# Shaping a minibinder against a Pseudoalteromonas phage protein

An asparagine in a short loop is the landmark of this site on a phage protein from Pseudoalteromonas. It lies between a strand and a helix, beside a helical face rich in hydrophobic side chains and arginines. Every structure and outcome here is computed rather than measured.

The target: MADINKLVNNIKTIVKDNQIPLNKLMTPDFISSHTKYNDFDSLLAGGGFEITDEKQFNLFPSNDWEAYITRQTQFISWREMRMRAMVIYVGYQITLDD

The starting 89-residue binder: PRERVEELMDEAVEVSEQPGEPSDERIDRIVSLIREILELAEDLDPDELYELGRRLWRRVDDGSWRVPSHIGLLAALLYFAGEKRERRR

Predicted structure:
């Protein structure tokens, strides 16, 4: 409960952006912990994928991307991979103190 | 407490689904709902927290290359709270 005020301030900062950029979630530590690749760009290149415009993430991932992710990770889907990354991200944002 | 949390989660989703950029008032409402949900979540078991977090995530995540910030954040917070409670006991 005492940590809620700090959480509220961090939440407001996050919520102002409306959406969280994928590159804040797909950190090198996260990618290297769950795949054989060292970072998100390497994961993309390994499957022959490229996101050419970071500002226009309006495209839904292809079936090929989904199959690649489930092959390269222990996640059952891209959605689950993003959920785990979000949980880890939130843990860093709300700190940190016990 | 679970039924109340579920009602508040439904309200948070409805607020977050309004079109356009969020106003300061809408942000404050979402934050207030998140705070109330987290306070009530203290009465829930870790398994309930995981279930609610995953259910919320599936409801709001459309599979795109981006992650919804408002409700995705709440789903992650519920899941994180369950994990932290299991470790601390």
């Amino acid at each position: 409960m005492a940590d809620i005020n700090k959480l509220v301030n961090n939440i407001k900062t996050i919520v102002k952006d409306n959406q969280i950029p994928l590159n804040k979630l797909m950190t090198p530590d996260f990618i290297s912990s769950h795949t054989k690749y060292n970072d998100f760009d390497s994961l993309l290149a390994g499957g022959g994928f490229e996101i050419t415009d970071e500002k226009q993430f309006n495209l839904f991932p292809s079936n090929d991307w989904e199959a690649y992710i489930t092959r390269q990770t222990q996640f059952i889907s891209w959605r689950e991979m993003r959920m785990r990354a979000m949980v880890i991200y939130v843990g860093y944002q709300i700190t940190l103190d016990d | 407490p679970r039924e109340r949390v579920e009602e508040l989660m439904d309200e948070a989703v409805e607020v977050s689904e309004q079109p356009g950029e969020p106003s300061d008032e809408r942000i404050d409402r979402i934050v207030s709902l998140i705070r109330e949900i987290l306070e009530l979540a203290e009465d829930l078991d870790p398994d309930e927290l995981y279930e609610l977090g995953r259910r919320l995530w599936r409801r709001v995540d459309d599979g795109s290359w981006r992650v919804p910030s408002h409700i995705g954040l709440l789903a992650a917070l519920l899941y994180f709270a369950g994990e932290k409670r299991e470790r601390r006991r």

Each round mutates the binder and compares it with the running best, initially this starting design.

Round 1. Does the Asp61Ser, His70Lys variant lose affinity for the target? Prediction: yes, a great deal. No reliable complex emerges. Loop residue Asp61 had formed salt bridges with target Arg79 and Arg82, while His70, in helix 4, hydrogen-bonded to the backbone of target Val15. Serine lacks the charge and lysine the compact ring, so either could be responsible.

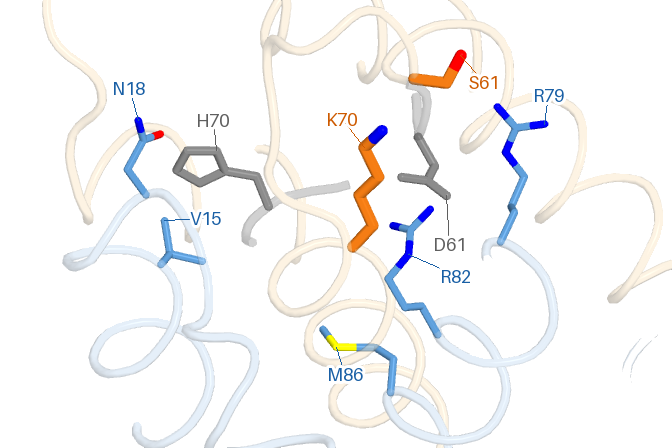
His70Lys and Asp61Ser laid onto the earlier pose near target Val15, Arg79 and Arg82, with old side chains gray, new ones orange and target residues blue. The close-ups each come from a single predicted structure, whose polar contacts are dashed; the text counts only contacts that most of the models share.

Round 2. Is Glu39Arg with Ser69Tyr beneficial, detrimental or neutral? Prediction: detrimental. The model cannot place this variant with confidence. Glu39, in helix 2, had no stable partner, but Ser69, in helix 4, nestled against target Asn18, Gln19 and Ile20. A rigid aromatic ring may fit poorly there.

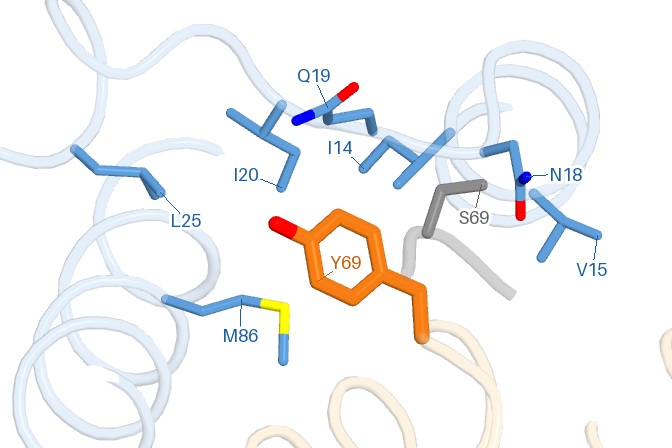
Ser69Tyr beside target Asn18, Gln19 and Ile20.

Round 3. Is binding lower or higher after Leu38Val and Val67Ile? Prediction: neither; essentially the same. Shortening residue 38 in helix 2 loosens its contact with target Ile4. Strand residue 67 loses its contact with target Leu25 but keeps its backbone hydrogen bond to target Ile20, which may matter more. The starting design stays.

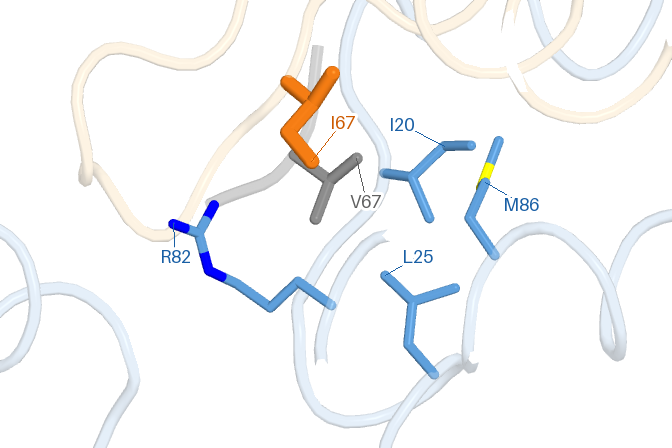
Val67Ile near target Ile20 and Leu25.

Round 4. Can the Val31Thr, Asp62Ala variant out-bind the running best? Prediction: yes, it can. Residue 31, in helix 2, moves from target Lys12 to Ile11. Loop residue 62 leaves target Phe60 and grazes Trp78, Arg79 and Arg82. Binder Asp61 loses its salt bridges, but the loop gains backbone hydrogen bonds to those same target residues, perhaps a better fit. Both mutations carry forward.

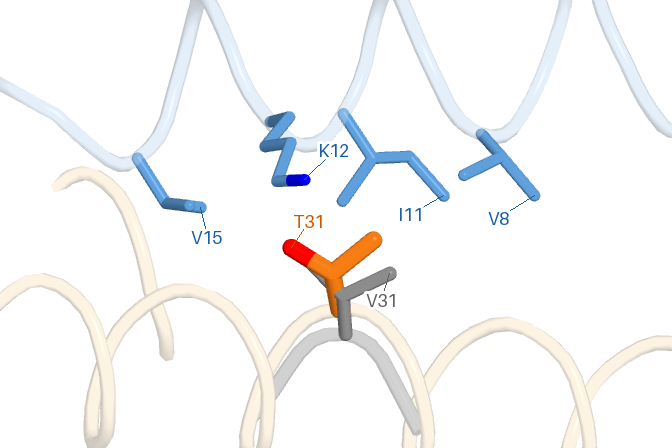
Val31Thr among target Val8, Ile11, Lys12 and Val15.

Round 5. Are Arg66Lys and Ala76Leu a help, a hindrance or neither for binding? Prediction: a major hindrance. The docking becomes uncertain. Strand residue Arg66 had rested on target Gln19 and hydrogen-bonded to Asn58 and Arg82. Ala76, in helix 4, sat against target Met86, Val87 and Val90, where leucine may be too bulky.

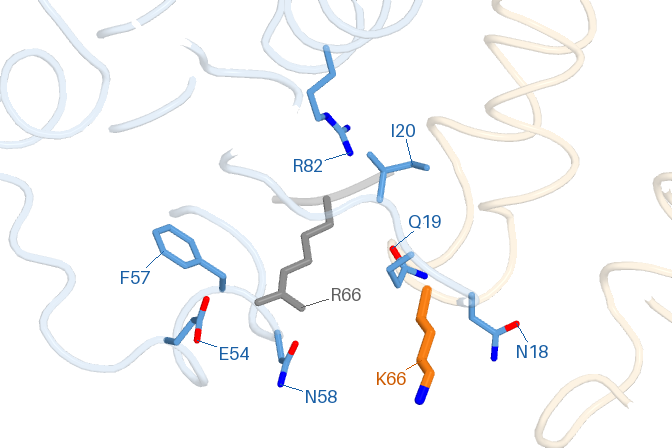
Arg66Lys laid onto the earlier pose near target Gln19, Asn58 and Arg82.

Round 6. Do Glu21Asp and Arg58Glu cost affinity? Prediction: yes, affinity is lost. Before and after, loop residue 21 only brushes target Asn18, and residue 58, in helix 3, only brushes target Arg79. Farther off, binder Leu73 loses target Met86 and binder Phe80 loses target Val90. The mutated positions' own contacts do not explain the decline.

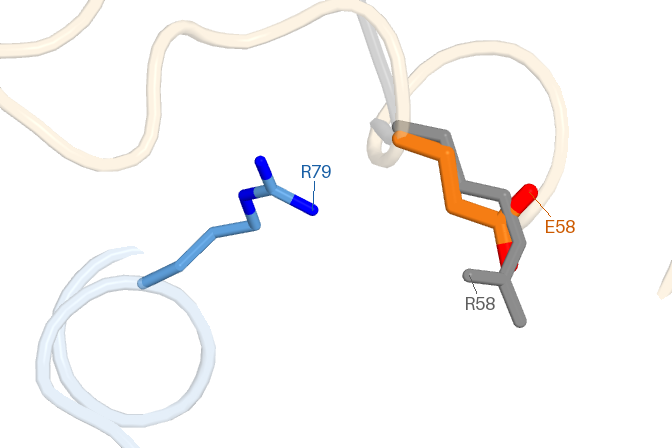
Arg58Glu beside target Arg79.

Round 7. Which label suits Val67His, Ala76Ser and Lys84Arg: beneficial, detrimental or neutral? Prediction: strongly detrimental. No dependable pose remains. Val67 had lain against target Leu25 and Arg82, and Ala76 against target Met86, Val87 and Val90, so polar groups may be unwelcome in these largely greasy spots. Lys84, in helix 4, had no lasting contact.

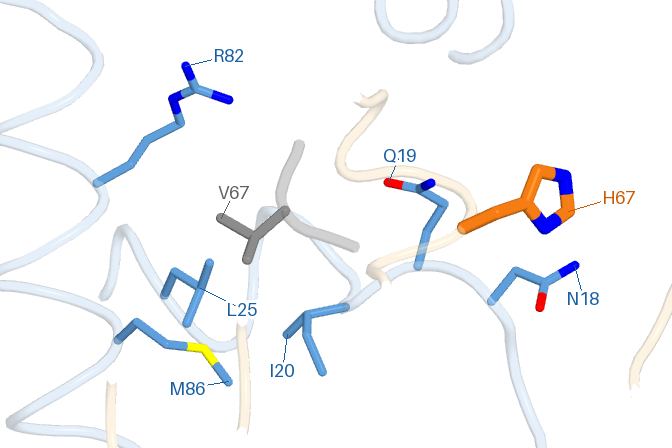
Val67His laid onto the earlier pose near target Ile20, Leu25 and Arg82.

Round 8. Do Arg66Tyr, Ser69Leu and Phe80Leu make binding lower or higher? Prediction: higher. Tyr66 lies across target Gln19, Pro21 and Glu54, hydrogen-bonding to the glutamate. Leu69 keeps the backbone pairing with target Asn18 and reaches Ile11 and Val15, while Leu80, in helix 4, holds target Val87 but releases Ile94. The pose shifts, breaking binder Asp28's salt bridge to target Lys12. New hydrophobic packing may outweigh the losses, and all three mutations are kept.

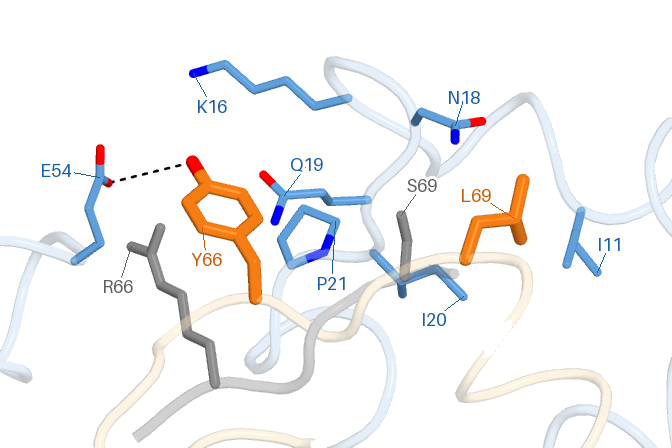
Ser69Leu and Arg66Tyr around target Asn18, Ile20, Pro21 and Glu54.

Round 9. Can Pro22Ser with Ile34Asn beat the running best at binding? Prediction: no, it falls far short. The model finds no convincing arrangement. Loop residue Pro22 had leaned on target Asn18, and Ile34, in helix 2, on target Ile4. A floppier loop or a lost hydrophobic contact could account for it.

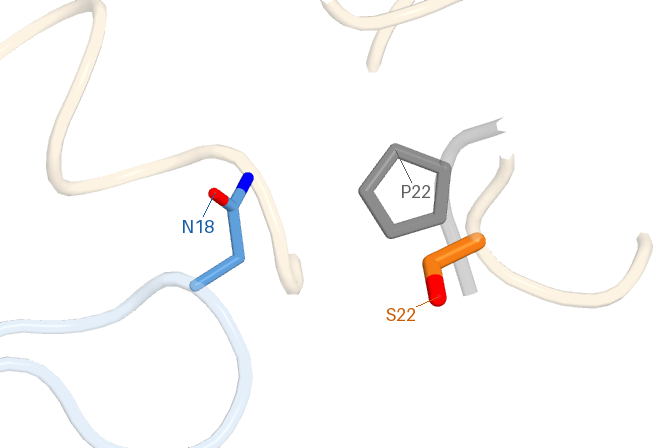
Pro22Ser laid onto the earlier pose beside target Asn18.

Round 10. What is the verdict on Asp61Gly with Val67Thr: help, hindrance or neither? Prediction: a serious hindrance. The binder's placement becomes unreliable. Asp61 had made a backbone hydrogen bond to target Arg82, and Val67 to target Ile20. Both replacements could in principle keep those bonds, so glycine's flexibility or threonine's polarity may be the trouble.

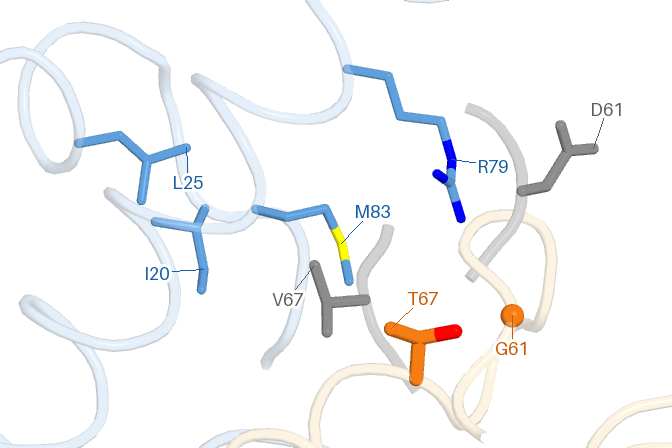
Val67Thr and Asp61Gly with target Ile20, Leu25, Arg79 and Met83.

Round 11. Does the Glu39Ala, Gly63Ala variant lose affinity? Prediction: yes, heavily. No trustworthy complex appears. Glu39 had touched target Met1, and loop residue Gly63 had skimmed target Phe57 and Asn58. Such light contacts explain little, though the loop may need a bend that glycine makes more easily.

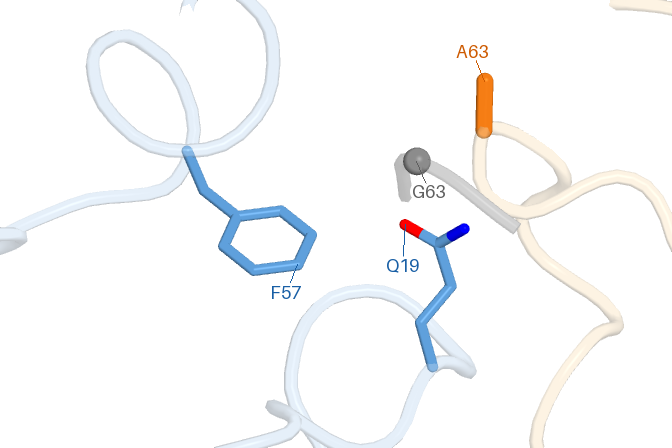
Gly63Ala laid onto the earlier pose near target Gln19 and Phe57.

Round 12. Taken together, are Arg54Tyr, Leu69Val and Tyr79Leu beneficial, detrimental or neutral? Prediction: detrimental. Binder residue 54, in helix 3, keeps touching target Met83 but loses its salt bridge to Glu80. Val69 remains paired with target Asn18, though it no longer reaches Ile11. Binder residue 79, in helix 4, still covers target Met83 and Val87, with a smaller side chain. No single cause stands out.

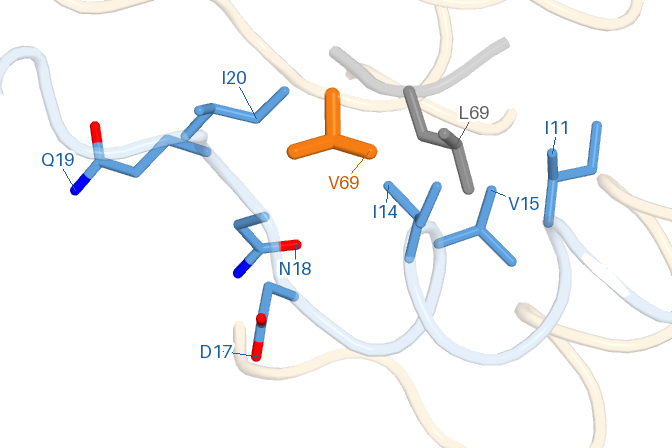
Leu69Val among target Ile11, Val15, Asn18 and Ile20.

Round 13. With Arg54Glu and Leu73Ala, is binding lower or higher? Prediction: higher. Binder residue 54 gives up target Glu80 and Met83 and just grazes Arg79. Residue 73, in helix 4, trades packing on target Leu7 and Val90 for light touches on Ile14, Met86 and Val90. Binder Gly20 gains a hydrogen bond to target Asn18, but it did so in round 12 too, so the contacts leave the gain unexplained. Alanine may let the helix settle closer. Both mutations carry forward.

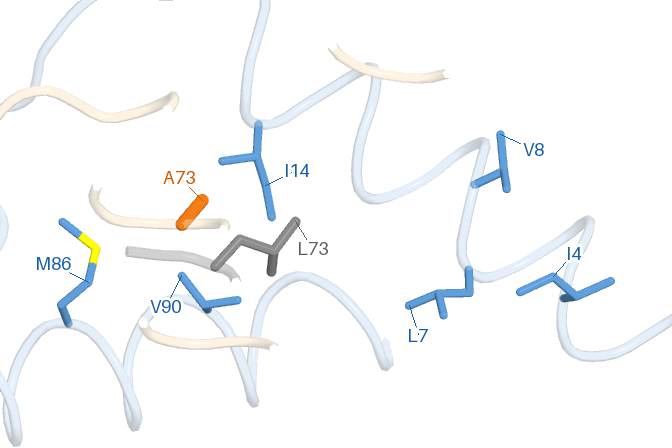
Leu73Ala near target Leu7, Ile14, Met86 and Val90.

Round 14. Can the Ala62Gln, His70Ser variant out-bind the running best? Prediction: no, it falls well short, by a wide margin. Residue 62 loses its backbone hydrogen bond to target Trp78. Ser70 still touches target Val15 but lacks histidine's hydrogen bonds to the backbone of Val15 and Asp17. Binder Asp61 regains its salt bridges to target Arg79 and Arg82, apparently too little compensation.

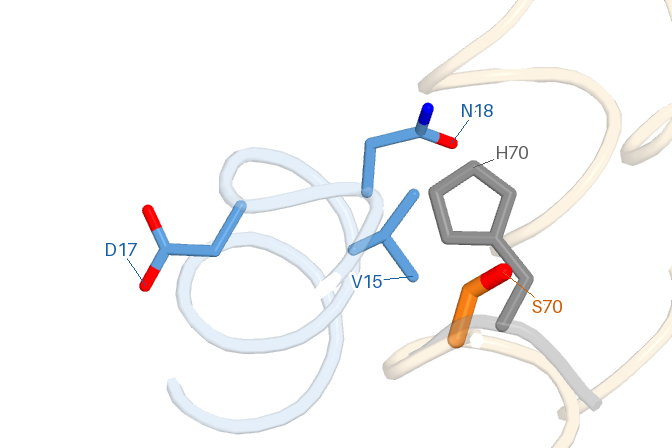
His70Ser beside target Val15, Asp17 and Asn18.

Round 15. Do Glu39Ala, Ala73Leu and Ala76Gly help binding, hinder it or do neither? Prediction: they hinder it greatly. The pose is no longer credible. Glu39 had no regular partner, Ala73 lightly met target Ile14, Met86 and Val90, and Ala76 pressed on target Met86, Val87 and Val90. Leucine undoes part of round 13, while glycine removes a packing methyl and may weaken the helix.

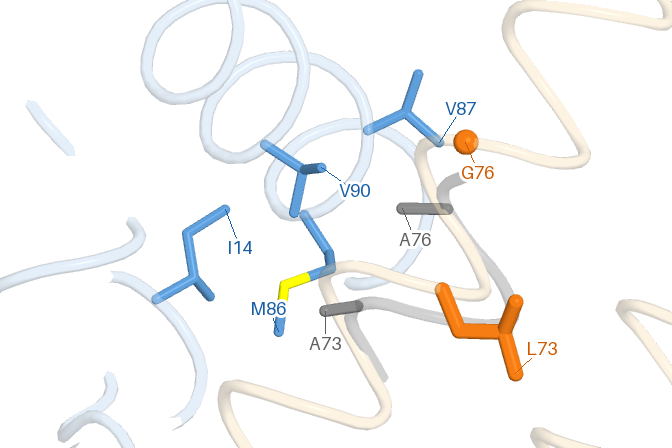
Ala76Gly and Ala73Leu laid onto the earlier pose near target Met86, Val87 and Val90.

Round 16. Is affinity lost with Ile34Ala and Tyr66Asp? Prediction: yes, by a large amount. The model cannot settle on a complex. Ile34 had packed against target Ile11, and Tyr66 against target Gln19, Pro21 and Glu54. Both replacements remove hydrophobic surface, and aspartate may also repel the target's glutamate.

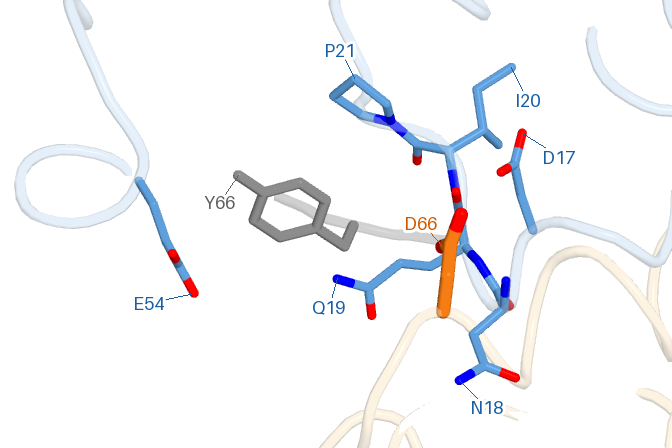
Tyr66Asp laid onto the earlier pose near target Gln19, Pro21 and Glu54.

The best design overall comes from round 13, with a confidently modelled interface and far better predicted binding than the start. It carries Val31Thr, Arg54Glu, Asp62Ala, Arg66Tyr, Ser69Leu, Leu73Ala and Phe80Leu.

Its sequence: PRERVEELMDEAVEVSEQPGEPSDERIDRITSLIREILELAEDLDPDELYELGERLWRRVDAGSWYVPLHIGALAALLYLAGEKRERRR

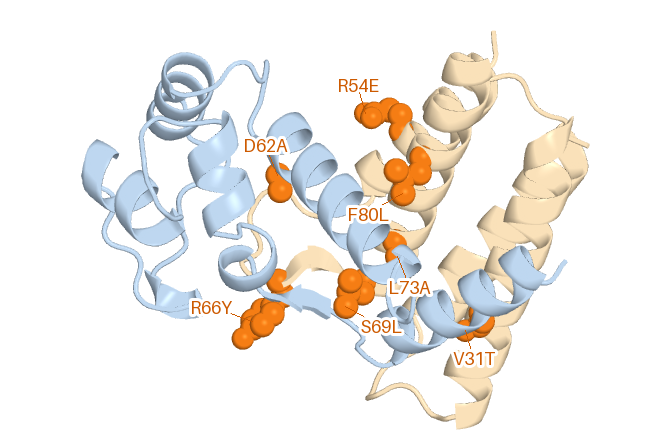
The final complex, with the target pale blue, the binder pale orange and side chains that differ from the start as orange spheres.

So what does this target want? Mutations always came in groups, so preferences at single positions are inferences. Around target Asn18 and Ile20, the predictions favor backbone pairing through binder residues 67 and 69, with valine or isoleucine at 67 and leucine at 69. Tyrosine suits position 66, over target Pro21, and histidine suits 70, bonding to the target's backbone.

Against target Met86, Val87 and Val90, they favor alanines at binder positions 73 and 76, with larger residues at 77, 79 and 80. Binder Ile34 covers target Ile11, binder Trp57 lies among target Arg79, Arg82 and Met83, and binder Trp65 spreads over target Leu22, Phe40 and Phe57. The tryptophans were never varied.

In the binder's loop, the predictions favor Asp61, Ala62 and Gly63, with backbone hydrogen bonds to target Trp78 and Arg82 seeming to count for more than salt bridges. They argue against polar residues at 34 and 67, a negative charge at 66, and replacing His70 or Ala76.